A threonine near the tip of a helix, offering both a side-chain hydroxyl and a backbone group for hydrogen bonding, marks this site on a Rhodococcus anti-anti-sigma factor. Around it lie nonpolar patches, charged side chains and the strand that begins the target chain.

The target: MTATENIAVRTLPMRAGPPGAATRWAAGAQFCAQQISSALVRVGVGGEIDVRNAAALSEYSCTQLRSSPRVILDLSEVGFFGTPGLTVFDELDEVTRQNSARWALVCGRPVERLLRAADPEQRIPKHFSLESAMRSLSHAA

The starting design, a 73-residue minibinder: MKRKKYILTINFKNPEEAKKQFKFFTKRNPDLREFARLDIIYLAKRNGIPVSKGTKFTVLAGDKKLVFEIEKD

Computed backbone of the complex, before any changes:
Amino acid sequence: MTATENIAVRTLPMRAGPPGAATRWAAGAQFCAQQISSALVRVGVGGEIDVRNAAALSEYSCTQLRSSPRVILDLSEVGFFGTPGLTVFDELDEVTRQNSARWALVCGRPVERLLRAADPEQRIPKHFSLESAMRSLSHAA
Amino acid sequence: MKRKKYILTINFKNPEEAKKQFKFFTKRNPDLREFARLDIIYLAKRNGIPVSKGTKFTVLAGDKKLVFEIEKD
């Protein structure tokens, strides 16, 4: 006889952080938007991006890109970045097709490793510092 | 010897989210499929399922869910 154990997991909505903070929460991750200039927002991400929270990150990031002409998605501090996170990049690209907004990616090791497999043509430029990403967006007309 | 099975079900808010995630298990890129497989191993571990990088599973798509049948190695 086979013993079977059932475990259910669900995707979770983005939640507000403590009062007075700009941080949003989704399962094992935190998102924060930082206004770098009048035309540039940095989206910082801490923790782990997986199936539980990738849709929330996409919603958060795309909201920023609809409100600012330039967004840096900074994933350099993310400890785990699963394949569900790839949809975030596709959805950001869709926003840029709908308007003249632009975005740039700052990677850590988890994101870099995944993009080697998922983006072999290097359609998404990889930056490894905020400064590099900022320079790439200075050419946007 | 008895084998223990684990059923890991991921419930999504809508069918589109489930469909997007299911596609990673059917892509022709074997490196990307392996990353998708390891994502499930990671999630299983966080939920107390005794798995390793070599653990195999099957995946079935429902309307708003993905169901993973995982056998202990």

Every structure here, and the effect of every mutation, comes from computer prediction rather than measurement.

The binder lays its first strand alongside the target's and sets two helices around that threonine, T83. Each candidate is built from and compared with the baseline, the best design up to that point. Mutations are always in the binder, and target residues are identified as such.

Q: Is F22Y positive, negative or null for predicted affinity?

A: Negative, most likely. Position 22 lies in the binder's first helix, and neither phenylalanine nor tyrosine keeps steady contact with the target. The contacts do not explain why the added hydroxyl matters, and the starting design remains the baseline.

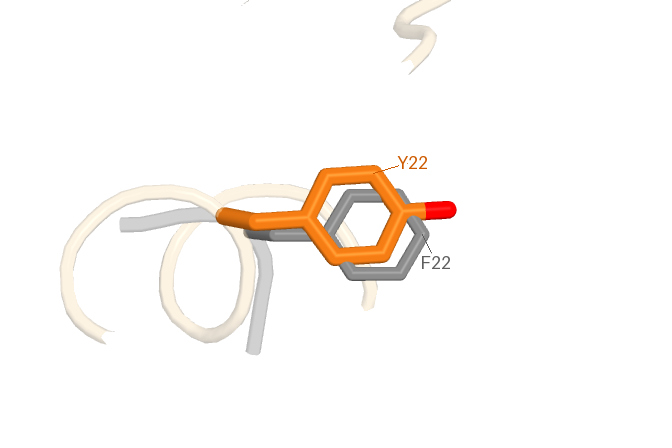
F22Y, with no target residue near enough to draw; close-ups show the old side chain in gray, the new in orange and target residues in blue. These views use one predicted model apiece and draw its polar contacts as dashes; the text follows the consensus of the predictions, so the two can differ.

Q: Is predicted binding worse or better with K5Y, F12E and L43Q?

A: Far worse, and the complex cannot be modelled reliably. In the baseline, K5 pairs its backbone with target A3 and E5, the loop residue F12 rests on target T11 and V51, and L43 in the second helix grazes target V51 and R52. Putting polar groups near that valine may be costly, but no mutation is tested alone.

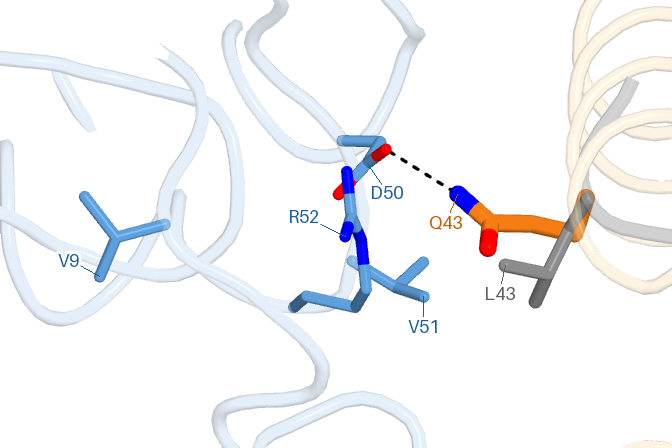
L43Q beside target V9, D50, V51 and R52.

Q: Is the I10L, F12Y, L43F variant a predicted gain, a loss or neutral?

A: A large loss, with no dependable placement of the binder. All three original side chains lie at or near target V51, with I10 reaching it from the first strand. The replacements stay largely nonpolar, so the fit may depend on shape too, though their effects cannot be separated.

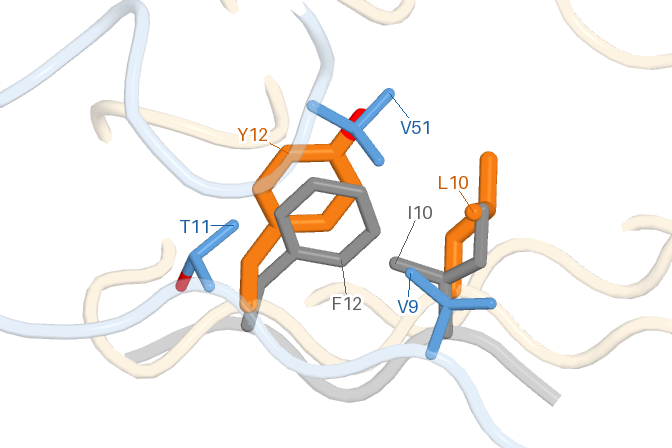
I10L and F12Y with target V9, T11 and V51.

Q: Do Y6A, E17R and Y42L strengthen the binder's modelled hold on the target?

A: No, predicted binding gets weaker. In the first strand, A6 gives up the tyrosine's contact with target E5. In the second helix, L42 still meets target E48 and F80 but lacks the hydroxyl that hydrogen bonds to E48. Position 17 in the first helix, previously at the fringe, now touches target A55 and forms salt bridges with target E59 and E91. The binder also moves and loses backbone pairing at both ends of its strand, which may outweigh the new charge pairs.

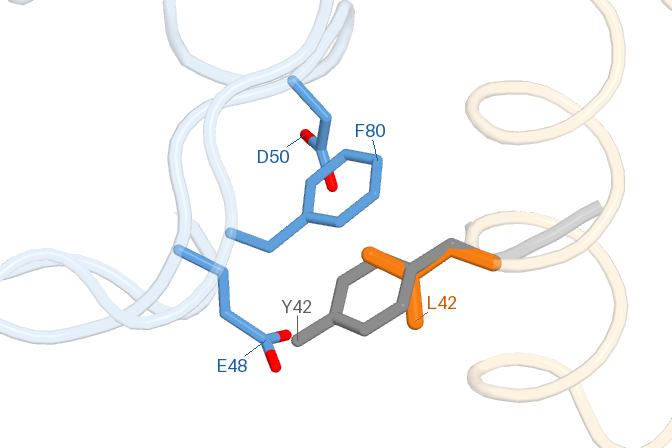
Y42L with target E48, D50 and F80, the old binder laid onto the new pose.

Q: Does D39M sacrifice predicted binding strength?

A: Yes, a great deal, and no trustworthy complex emerges. D39, in the second helix, sits against target G82 and hydrogen bonds to both the backbone and the side chain of target T83. A carboxylate suits the exposed backbone NH groups typical of a helix's start, and methionine is a poor substitute for it.

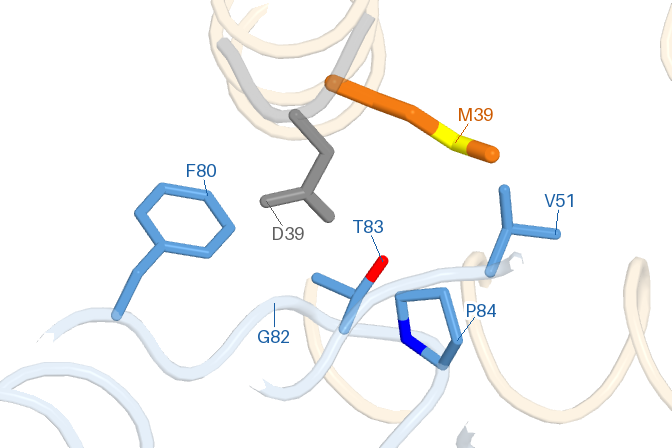
D39M, laid onto the earlier pose, among target V51, F80, G82, T83 and P84.

Q: How does D39L rate for predicted affinity: positive, negative or null?

A: Strongly negative, most likely, and again the binder's position is unresolved. Leucine branches much as aspartate does but cannot accept hydrogen bonds from target T83. Together with the methionine result, this suggests that the spot needs polar chemistry as well as a side chain to fill it.

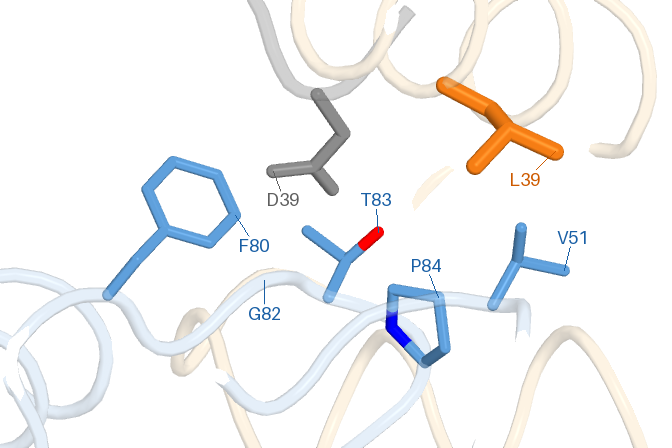
D39L, laid onto the earlier pose, among target V51, F80, G82, T83 and P84.

Q: Is binding expected to be worse or better with K13E?

A: Far worse. K13, in the loop after the first strand, only brushes target T11, while the glutamate lies against target P13. The charge reverses, but no salt bridge is lost, and the contacts do not account for so large a drop.

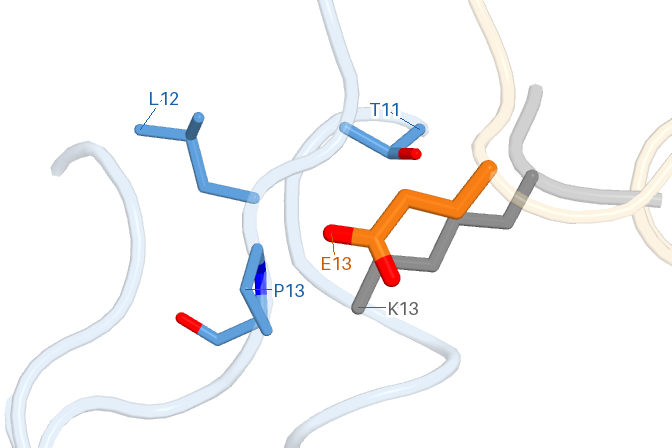
K13E near target T11, L12 and P13.

Q: Does I7E count as a gain, a loss or neutral for predicted binding?

A: A loss. The glutamate keeps this strand position's backbone bonds to target E5 and I7 and its contact with target N6. It no longer touches target T4, and binder Q21 leaves target V51. Isoleucine's β-branched side chain favors strand geometry and may support the pairing better.

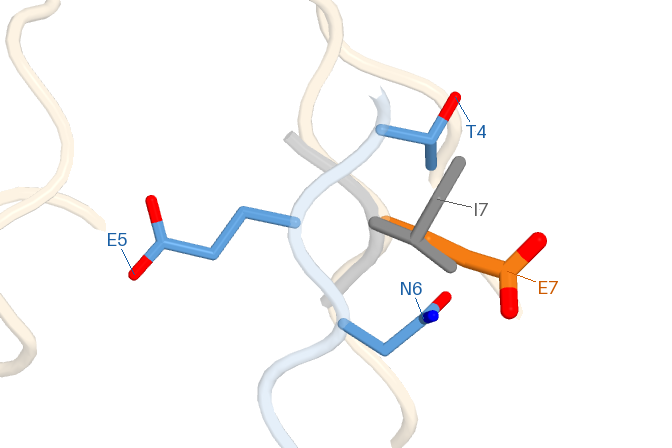
I7E alongside target T4, E5 and N6.

Q: Is F35L predicted to strengthen the binder's grip?

A: No, modelled binding gets much weaker. From the second helix, the phenylalanine ring spans target R113, L114 and A117, whereas leucine reaches only L114. This helical surface appears to need a broad nonpolar side chain.

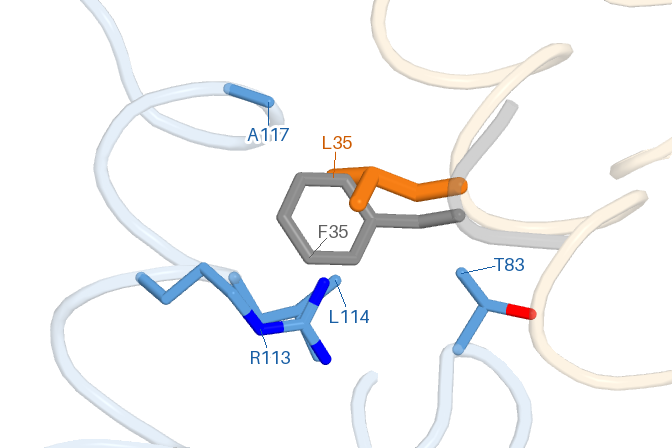
F35L facing target T83, R113, L114 and A117.

Q: Do L8M, T9N and F24V sacrifice modelled binding strength?

A: Yes, heavily. Along the strand, position 8 trades contact with target I7 for V9, and N9 preserves the backbone bonds to both. In the first helix, F24 covers target T83, L86 and T87, while the smaller valine only skims T83. That lost coverage is a plausible cause, although the strand mutations may contribute.

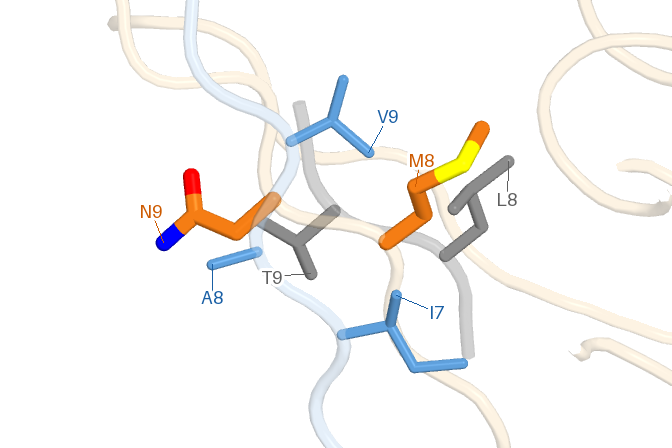
T9N and L8M opposite target I7, A8 and V9.

Q: Is the expected effect of K2M on affinity positive, negative or null?

A: Null, most likely. The lysine at the binder's tip has glancing contact with target M1, and the methionine settles against target A3. A contact between chain ends, which are often mobile, seems to add little. The starting design is still the baseline.

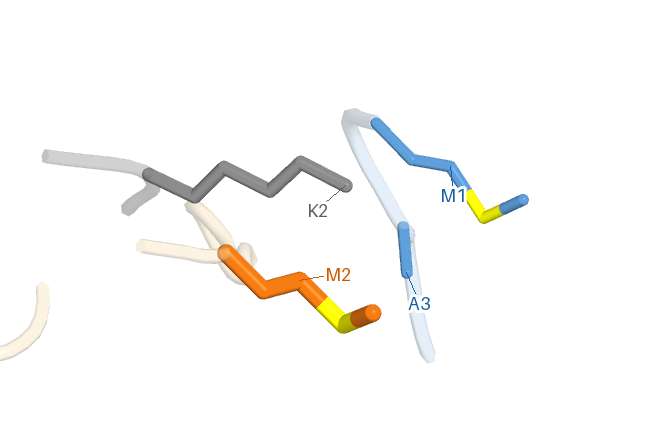
K2M near target M1 and A3.

Q: Is modelled binding worse or better with K13P, F22Y and Y42H?

A: Better, and this candidate becomes the baseline. Binder P13 brushes target T11 as the lysine does, and Y22 stays clear of the target. H42 keeps contact with target E48 and F80 and adds target D50, moving its hydrogen bond from E48 to D50, while binder N11 loses touch with target R10. Histidine plausibly suits this mixed acidic and aromatic patch, but proline may also help by stiffening the loop. F22Y, unfavorable alone, is carried forward with them.

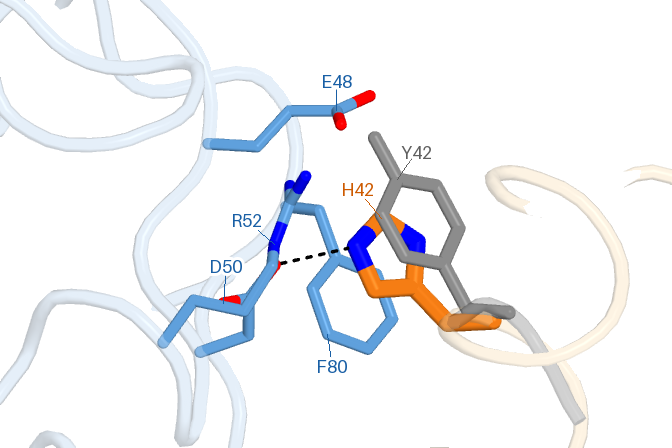
Y42H among target E48, D50, R52 and F80.

Q: Do K5S, F35Y and H42S amount to a predicted gain, a loss or no change?

A: A large loss, leaving no reliable model of the complex. The baseline's K5 touches target T2 and pairs with the target strand. Tyrosine at 35 would bring a hydroxyl to the surface around target L114, and serine at 42 is probably too short to span target E48, D50 and F80. Any of the three could be responsible.

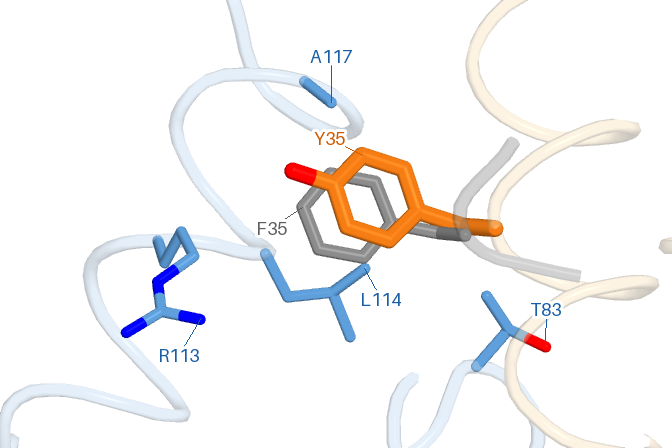
F35Y facing target T83, R113, L114 and A117.

Q: Does L38E strengthen the computed hold on the target?

A: Yes, it strengthens predicted binding. The leucine, in the second helix, hardly reaches target F80, whereas glutamate forms a salt bridge with target R113. Binder K20 also gains a hydrogen bond to target T87. Turning a little-used nonpolar side chain into a partner for the arginine is the likely benefit, and L38E joins the baseline.

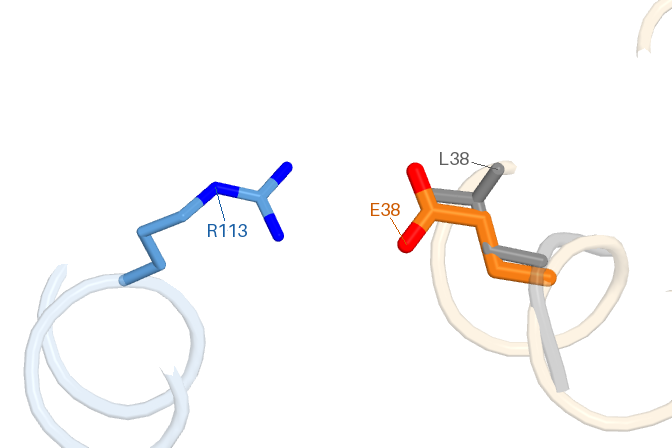
L38E with target R113.

Q: Is A18G expected to sacrifice binding strength?

A: Yes, severely. Neither residue has lasting target contact from this position in the first helix, yet the binder settles differently. K4 loses its salt bridge to target E5, and K5 its backbone bonds to target A3 and E5, despite new contacts elsewhere. Glycine may loosen the helix that helps position the binder.

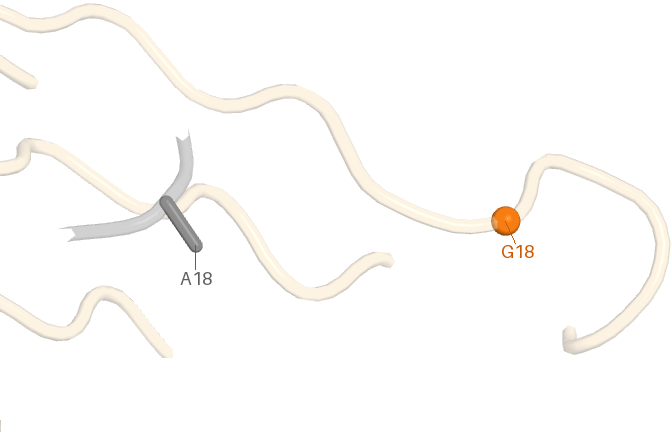
A18G, the old binder laid onto the new pose, with no target residue near enough to draw.

Q: Are K27R, D31A and F57Y together positive, negative or null for predicted affinity?

A: Strongly negative, most likely. The loop arginine at 27 just reaches target L86, position 31 in the second helix grazes target A117 before and after, and loop position 57 stays off the interface. Binder K20 and Q21 lose their hydrogen bonds to target T87 and T83 and find other partners. These changes neither clearly explain the size of the drop nor single out a mutation.

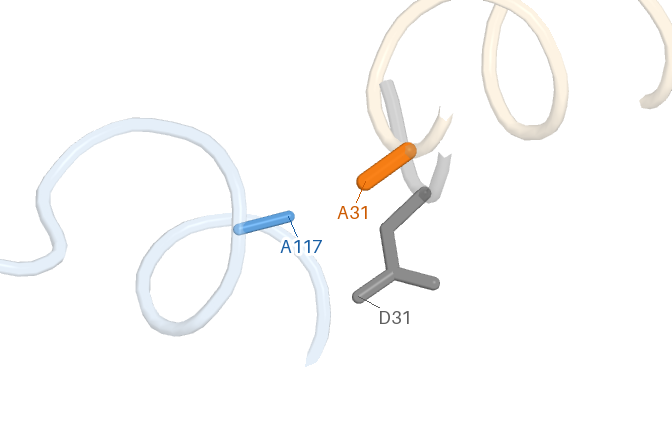
D31A near target A117.

Q: Is predicted binding worse or better with K45R?

A: Worse. Neither side chain steadily engages the target from this second-helix position. The strand pairing nevertheless slips, with binder K5 bonding to the backbone of target N6 and A8 in place of A3 and E5. The contacts do not show why such a conservative mutation would cause this.

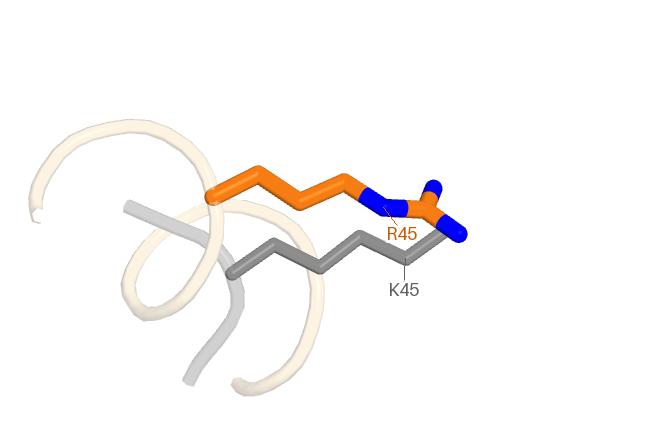
K45R, with no target residue near enough to draw.

Q: Is I7A a gain, a loss or neutral in modelled binding?

A: A loss. Alanine retains the backbone bonds to target E5 and I7 and the contact with target N6, while binder K20 and Q21 give up their hydrogen bonds to target T87 and T83. As with glutamate, the local pairing survives, which suggests that isoleucine contributes through strand preference or support for the fold.

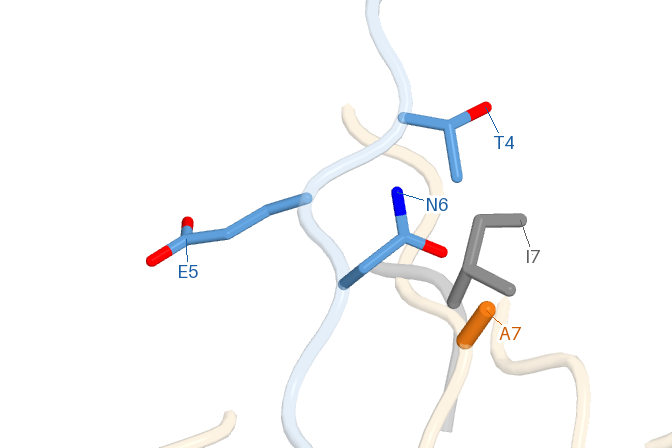
I7A alongside target T4, E5 and N6.

Q: Does I49V strengthen the predicted hold on the target?

A: No, predicted binding stays roughly where it is, and the baseline is kept. The shorter loop side chain draws back from target I7. Binder N11 loses its backbone bonds to target V9 and T11, while binder L8 and I10 gain contact with target V9, so the changes may offset one another.

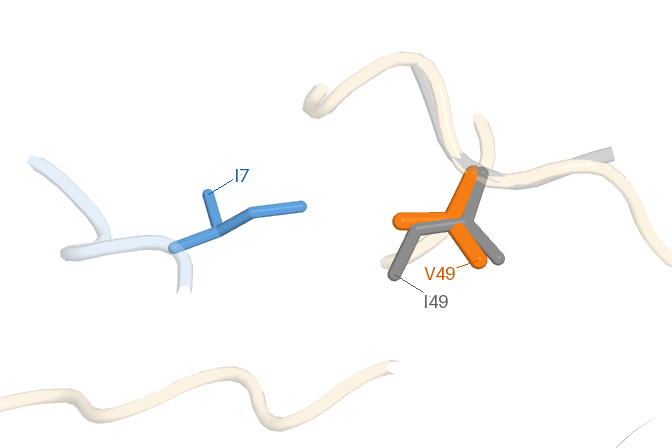
I49V near target I7.

The best design overall carries K13P, F22Y, L38E and Y42H. It is predicted to bind far better than the starting design, and its interface is modelled with confidence.

Its sequence: MKRKKYILTINFPNPEEAKKQYKFFTKRNPDLREFAREDIIHLAKRNGIPVSKGTKFTVLAGDKKLVFEIEKD

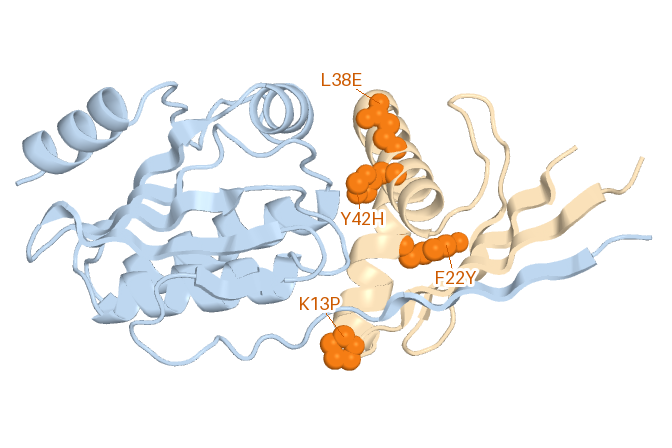
The final complex, target in pale blue and binder in pale orange, with side chains that differ from the start as orange spheres.

The predictions favor a binder whose first strand pairs with the target's from A3 to T11, with isoleucine at binder position 7 and nonpolar I10, F12 and L43 gathered around target V51. From the helices, they favor aspartate at 39 to hydrogen bond with target T83, and phenylalanine at 35 to cover target R113, L114 and A117. Glutamate at 38 adds a charge partner for R113. F24 over target T83 and L86, and H42 against target E48, D50 and F80, also belong to the preferred design, although they, like the residues around V51, are varied only in combination.

The predictions weigh against nonpolar replacements for D39, a smaller side chain at 35, alanine or glutamate at 7, and glutamate at 13. They also call for care away from the interface, where glycine at 18 and even arginine at 45 disturb the modelled strand pairing.